# Side-chain chemistry of a minibinder against QslA

The site on this LasR-specific antiactivator QslA domain-containing protein posed a problem of mixed chemistry. Its helices presented leucines and tryptophans alongside charged and polar side chains, so a binder had to cover greasy surface while accommodating groups that prefer water.

Target sequence: MDQNYISIPAADGCPSLLTPWGNEFASMIERGVQCAQAWLDTSNEIPLWWELAQARKTFPVGDCQDAFEAGFLLRIQQRLSSVSPSPNQS

The starting design, a helical minibinder of 87 residues: MSEKEKEKMAKLVVRILKNFFRKQFEKIKKGDFSKEEKLEGVEWNKKDLKFFSNLWIAQYGLDKYAKEIEKILNDFYKESKKEIENN

Backbone model:
Amino acid sequence: MDQNYISIPAADGCPSLLTPWGNEFASMIERGVQCAQAWLDTSNEIPLWWELAQARKTFPVGDCQDAFEAGFLLRIQQRLSSVSPSPNQS
Amino acid sequence: MSEKEKEKMAKLVVRILKNFFRKQFEKIKKGDFSKEEKLEGVEWNKKDLKFFSNLWIAQYGLDKYAKEIEKILNDFYKESKKEIENN
């Protein structure tokens, strides 16, 4: 099925990642990525759960919150992937 | 990926996620949160663990290992929850 899903940008030496969201949610995805990046840049004692839960409260329940969360978690996944070696490439 | 490489990746996924979420769990324990808030945080950690594990299972073709991965991460969740409930 052909759809134009949006991607989050490459980061931490990891490639861009596709999201299950179309262009109408691009701003929500970007906000999620930016929020995660800010949290990652801050050495603090705020757990991931608290940061994500507080940040998503500003958006309507449903697709907006889910898109924000997807952008946030995918950016975190890029950081987690960067600390483990990729499998050998062919 | 070879089957041997997939097995190594499955173990790596578990190691990375447990290490990261153990750190998040320590922040929950140390934070100025009520017991109810700490339990909520542990439930969110469970949900986020599932999000990451499902994504990596699909990305690396780890379907054969999915049940084992899920069991190990669910055991981690249960241990975390029990620790909060017992305090």

All structures and shifts in binding described here were computed, and none was measured. Each mutant was made from, and compared with, the best design up to that point, called the parent sequence. Changes always refer to binder residues.

## 1. Ile16Tyr and Trp56Tyr

Ile16, in helix 1, lay against target Leu80 and Ser84. Trp56, in helix 2, touched target Gln77 and Leu80 and hydrogen-bonded to Ser81. For this pair, the predicted binding verdict was strongly unfavorable.

The mutant could not be placed reliably on the target. Extra bulk at position 16 or a poorly accommodated hydroxyl at either position may have been responsible, but the changes were not separated.

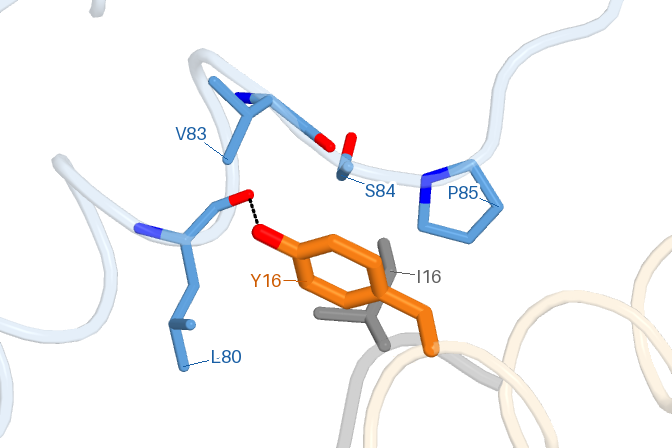
Ile16Tyr near target Leu80, Val83, Ser84 and Pro85, with the old side chain gray, the new one orange and target residues blue. In every panel, a dashed line is a polar contact in that particular model; the text goes by what most predictions agree on, which may be fewer bonds.

## 2. Phe51Leu and Trp56Leu

On helix 2, Phe51 covered target Leu73 and Leu74, while Trp56 met target Gln77, Leu80 and Ser81. After both became leucine, the binder showed a large loss in predicted affinity relative to the parent sequence.

No dependable binding arrangement emerged. Leucine is hydrophobic but lacks a broad ring face, so the pair probably covered this target helix less well.

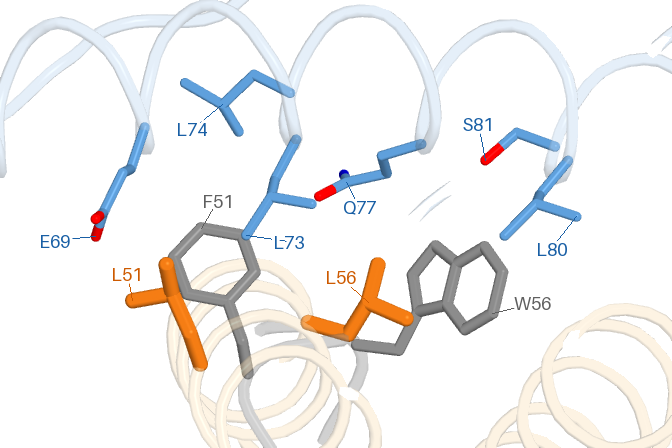
Phe51Leu and Trp56Leu with target Glu69, Leu73, Leu74, Gln77, Leu80 and Ser81.

## 3. Glu68Lys

Glu68 sat in helix 3 and had no persistent contact with the target. With the parent sequence as the baseline, Glu68Lys raised computed affinity, and it was carried forward.

The lysine made no lasting contact either, so the contacts did not explain the gain. A better charge balance, within the binder or with the net acidic target, was one possibility.

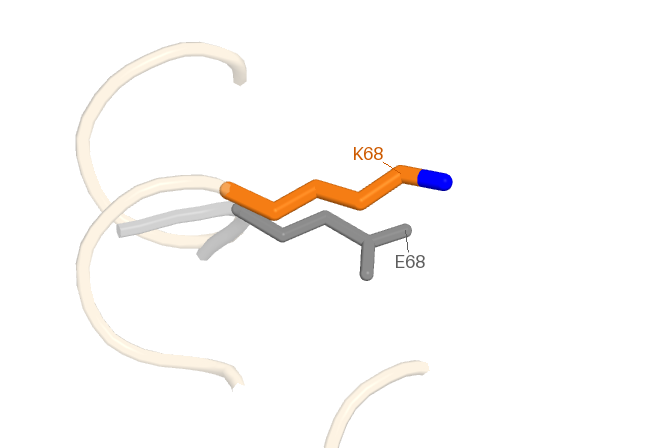
Glu68Lys, with no target residue near enough to be drawn.

## 4. Glu40Gln

Glu40, in helix 2, rested against target Trp49. Following its change to glutamine, the modelled complex was less stable.

Glutamine, similar in shape but uncharged, still touched Trp49. The contacts offered no reason for the loss.

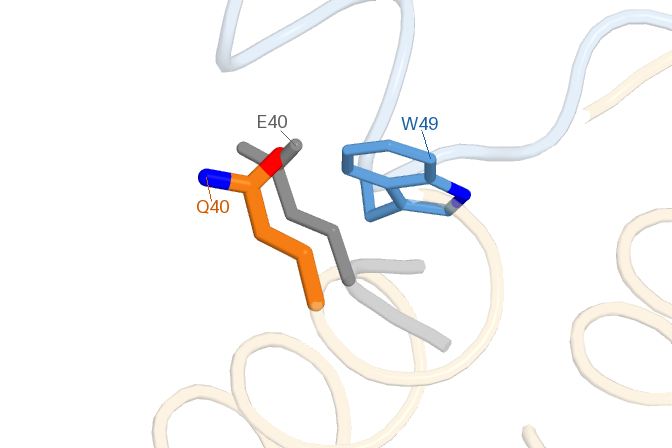
Glu40Gln beside target Trp49.

## 5. Phe20Glu

Phe20 reached from helix 1 into a cluster of target Trp39, Leu48, Ile76 and Leu80. Here glutamate sharply lowered predicted binding.

Glu20 retained only Leu80, and binder Phe21 also lost target Leu48. The likely cause was removal of a ring that spanned the cluster, perhaps aggravated by placing a charge among nonpolar groups.

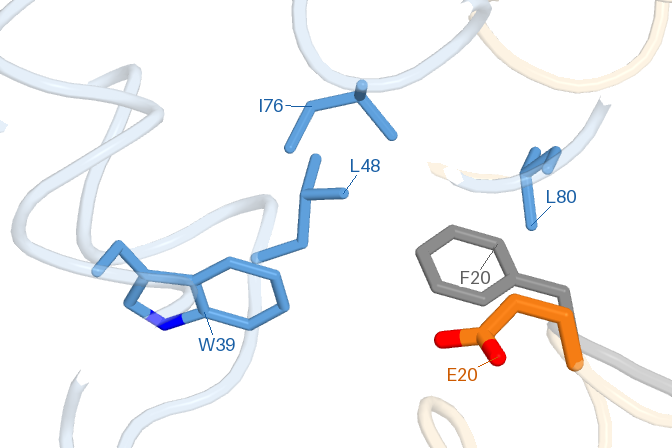
Phe20Glu among target Trp39, Leu48, Ile76 and Leu80.

## 6. Gly41Gln

Gly41, in helix 2, only grazed target Trp49. For glutamine at this position, the computed verdict on binding was strongly unfavorable.

The mutant had no well-defined position on the target. Glycine's lack of a side chain may have let the helix approach Trp49 closely, leaving no room for glutamine.

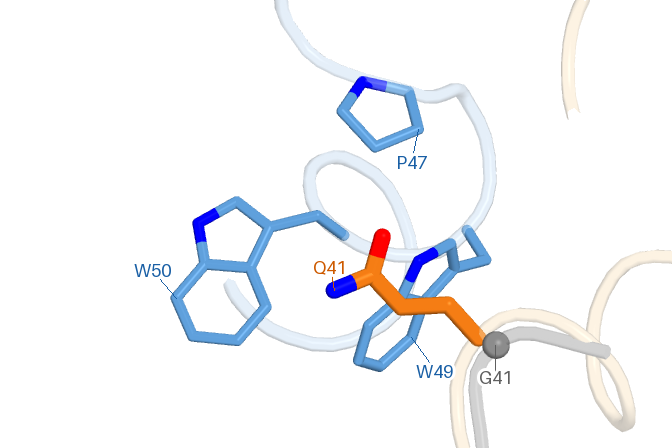
Gly41Gln laid onto the earlier design's pose, with target Pro47, Trp49 and Trp50.

## 7. Asp48Phe

Binder Asp48, in helix 2, touched target Leu73 and lay near the like charge of target Glu69. After Asp48Phe, the binder showed a predicted gain in affinity, and this mutant became the parent sequence.

The ring kept Leu73 and added target Leu48, Trp49 and Leu52. It probably both relieved repulsion and filled a hydrophobic gap, although the share of each effect was unknown.

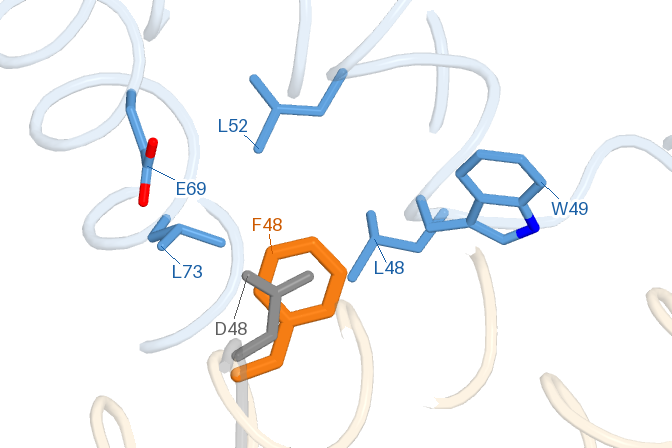
Asp48Phe with target Leu48, Trp49, Leu52, Glu69 and Leu73.

## 8. Phe20Leu

Phe20 on helix 1 still bridged target Trp39, Leu48, Ile76 and Leu80. Against the parent sequence, leucine greatly lowered expected affinity.

Leu20 reached only Leu80, and contacts from binder Lys27 to target Glu45 and from binder Trp56 to target Ser81 were also lost. Since leucine and glutamate both fared badly, the cluster seemed to need the ring's size and shape as well as its hydrophobicity.

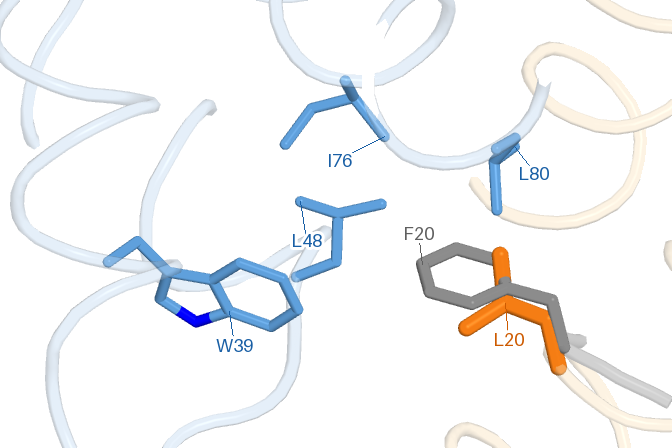
Phe20Leu among target Trp39, Leu48, Ile76 and Leu80.

## 9. Phe52Tyr

Phe52, in helix 2, nestled against target Leu73, Ile76, Gln77 and Leu80. Following Phe52Tyr, the complex was predicted to be about equally stable, and the change was not kept.

Tyrosine preserved those contacts and hydrogen-bonded to the backbone of Leu73, while binder Trp56 lost its hydrogen bond to target Ser81. The two effects may have cancelled.

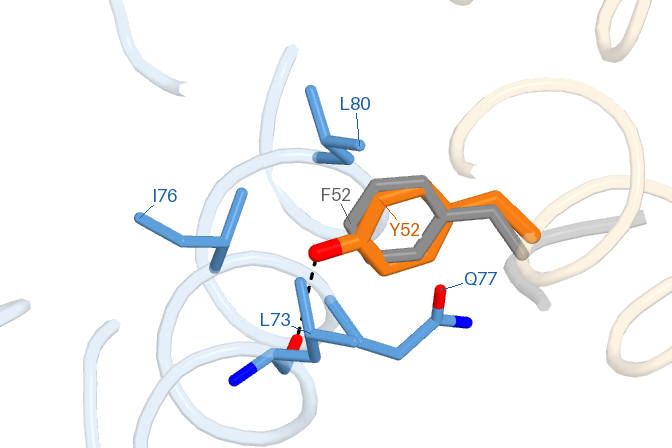
Phe52Tyr with target Leu73, Ile76, Gln77 and Leu80.

## 10. Lys27Leu

Lys27, in helix 1, lay along target loop residues Glu45 and Pro47. Here leucine kept computed binding roughly steady, so the parent sequence stood.

Leu27 touched the same residues, though binder Phe21 and Gln24 no longer packed against target Leu48. The lysine's charge appeared dispensable, with its hydrocarbon stem perhaps supplying the useful contact.

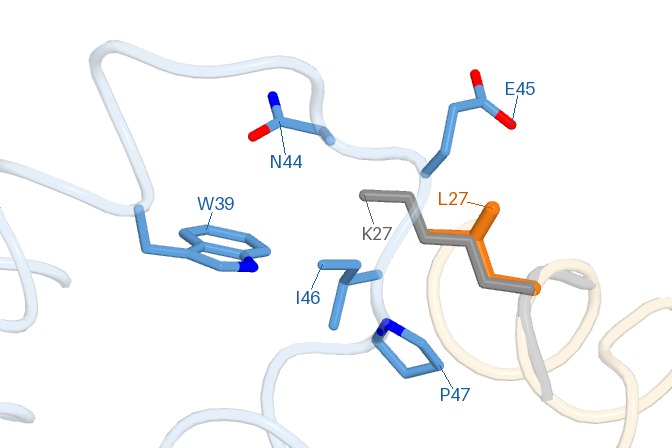
Lys27Leu beside target Trp39 and the loop from Asn44 to Pro47.

## 11. Leu55Glu

Leu55, in helix 2, leaned on target Gln77. For glutamate, the predicted binding verdict was neutral, and leucine stayed.

Glu55 also met Gln77. This position probably lay at the rim, where a carboxylate could remain hydrated.

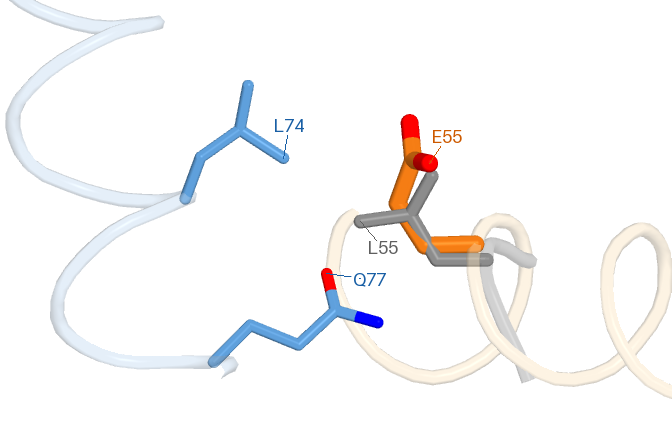
Leu55Glu with target Leu74 and Gln77.

## 12. Phe21Ile

Phe21, in helix 1, touched target Leu48. After Phe21Ile, modelled affinity was about level with the parent sequence, which was retained.

Ile21 had no consistent target contact, while binder Glu37 gained one with target Trp49. Unlike its neighbor Phe20, this ring appeared peripheral.

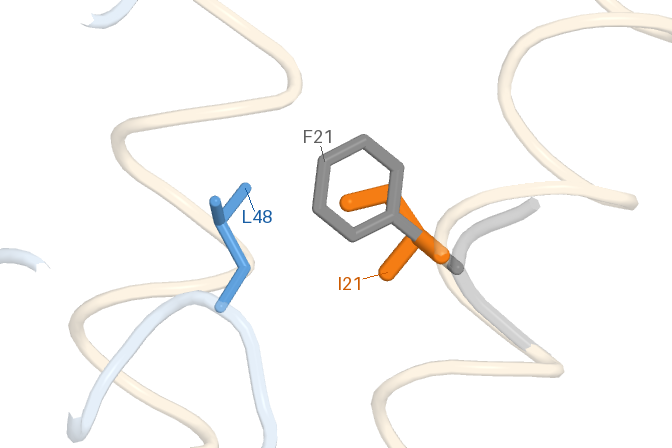
Phe21Ile near target Leu48.

## 13. Leu17Val and Lys27Tyr

In helix 1, binder Leu17 just brushed target Leu80, and Lys27 met target Glu45 and Pro47. Relative to the parent sequence, the two changes lowered predicted affinity.

Tyr27 kept the loop contacts, whereas Val17 fell out of regular contact. Valine, shorter and less suited to helices, may have weakened the binder's own packing, but a cost from tyrosine could not be excluded.

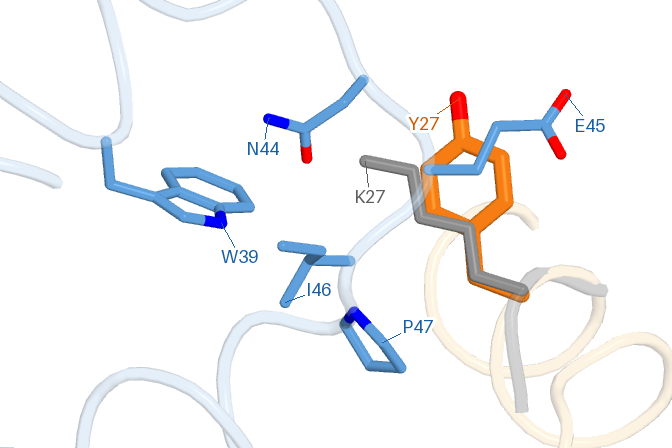
Lys27Tyr beside target Trp39 and the loop from Asn44 to Pro47.

## 14. Tyr60Leu

Tyr60, in helix 2, had no regular partner on the target. Following Tyr60Leu, the computed complex was about as stable as before, and the change was dropped.

Leu60 made only glancing contact with target Pro87, probably too little to matter.

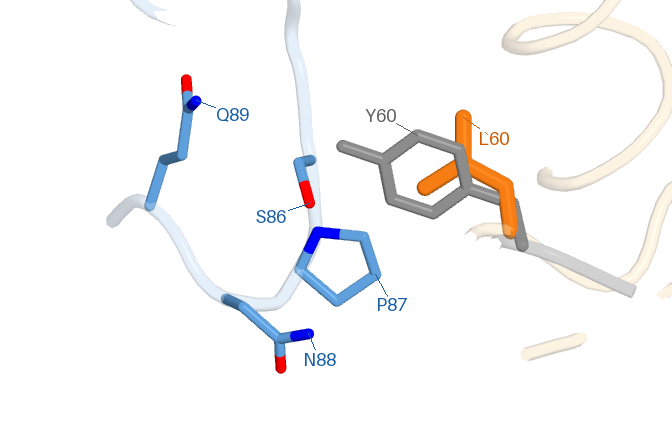
Tyr60Leu near target Ser86, Pro87, Asn88 and Gln89.

## 15. Glu40Val

Glu40 on helix 2 still lay against target Trp49. Here valine left predicted binding essentially steady and was not adopted.

Val40 also touched Trp49, suggesting that a negative charge was not required. Why valine was tolerated when glutamine, in an earlier parent sequence, was not remained unexplained.

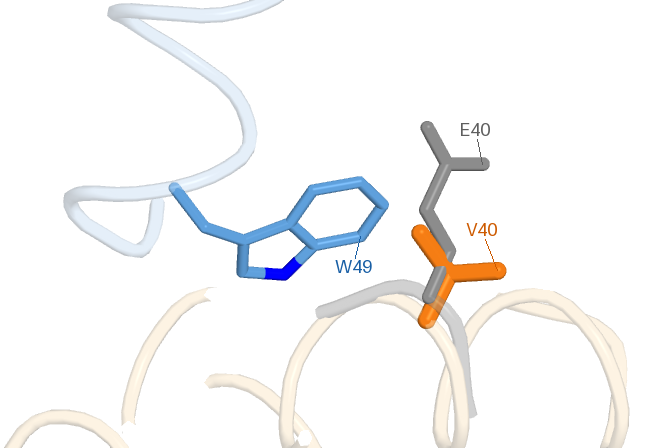
Glu40Val beside target Trp49.

## 16. Gln24Phe and Leu55Ala

Gln24, in helix 1, touched target Trp39 and Leu48 and hydrogen-bonded to the latter's backbone. Leu55, in helix 2, met target Gln77. Taken together, the changes drew a strongly unfavorable verdict on predicted binding.

No trustworthy bound structure was obtained. Gln24Phe was the likelier cause, since a bulky ring cannot make that hydrogen bond and position 55 had accepted glutamate, but neither change was tested alone.

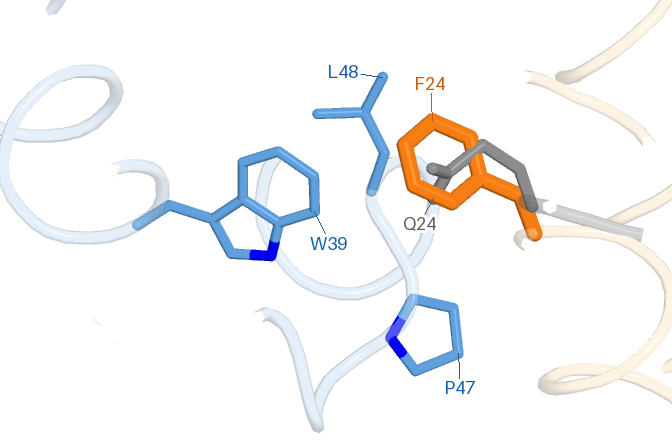
Gln24Phe with target Trp39, Pro47 and Leu48.

## 17. Trp56Phe and Gln59Met

In helix 2, Trp56 covered target Gln77, Leu80 and Ser81, hydrogen-bonding to the serine, while Gln59 had no sustained target contact. After both changes, the binder showed a gain in expected affinity over the parent sequence, and both were kept.

Phe56 touched the same residues without the hydrogen bond, and Met59 skimmed Gln77 and Ser81. The bond therefore seemed dispensable. A better-fitting ring, the added nonpolar surface of methionine, or both could have produced the gain.

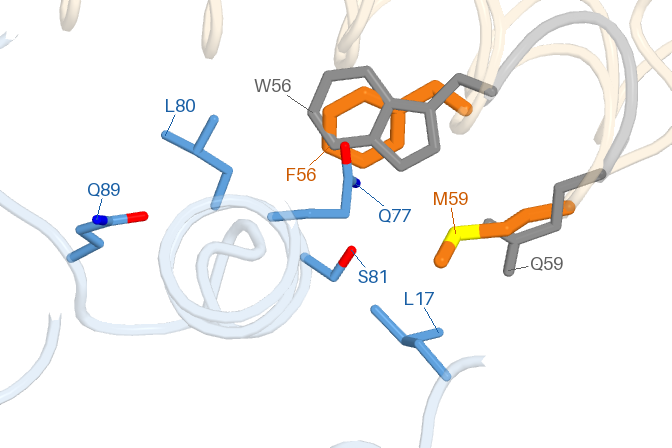
Trp56Phe and Gln59Met with target Leu17, Gln77, Leu80, Ser81 and Gln89.

## The final design

Mutant 17 was the best design overall, carrying Asp48Phe, Trp56Phe, Gln59Met and Glu68Lys. It was predicted to bind far better than the starting design, through a confidently modelled interface.

Final sequence: MSEKEKEKMAKLVVRILKNFFRKQFEKIKKGDFSKEEKLEGVEWNKKFLKFFSNLFIAMYGLDKYAKKIEKILNDFYKESKKEIENN

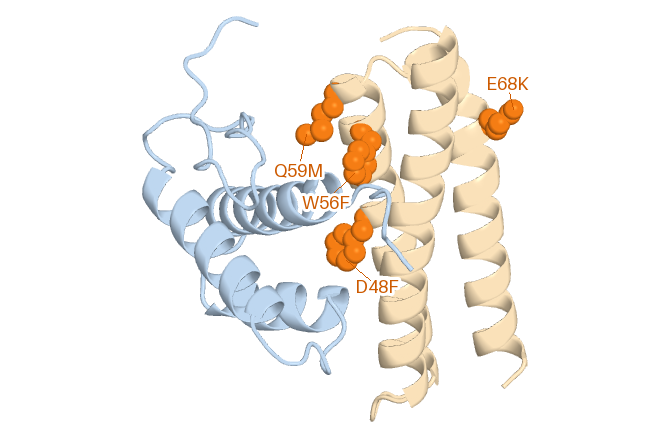
The whole final complex, with the target pale blue, the binder pale orange and side chains that differ from the start as orange spheres.

## What this target wants from a binder

The predictions favored an aromatic center. Binder Phe20 spanned target Trp39, Leu48, Ile76 and Leu80, and binder Phe48 joined target Leu48, Trp49 and Leu52 to Leu73. Binder rings at 51, 52 and 56 lined the target helix from Leu73 to Ser81, with Phe56 favored in combination with Met59. Beside this center, the favored designs kept binder Gln24, with its hydrogen bond to the target backbone, and Gly41, close to target Trp49. Away from the interface, lysine was preferred to glutamate at binder position 68.

The edges were more permissive: binder positions 21, 27, 40, 55 and 60 each accepted a different side chain with little predicted effect, although glutamine at 40 was disfavored. The predictions argued against acidic side chains at 20 or 48, a smaller aliphatic residue at 20 and bulk at 41. Less certainly, because the changes came in pairs, they also disfavored tyrosines at 16 and 56, leucines at 51 and 56, Val17 with Tyr27, and Phe24 with Ala55.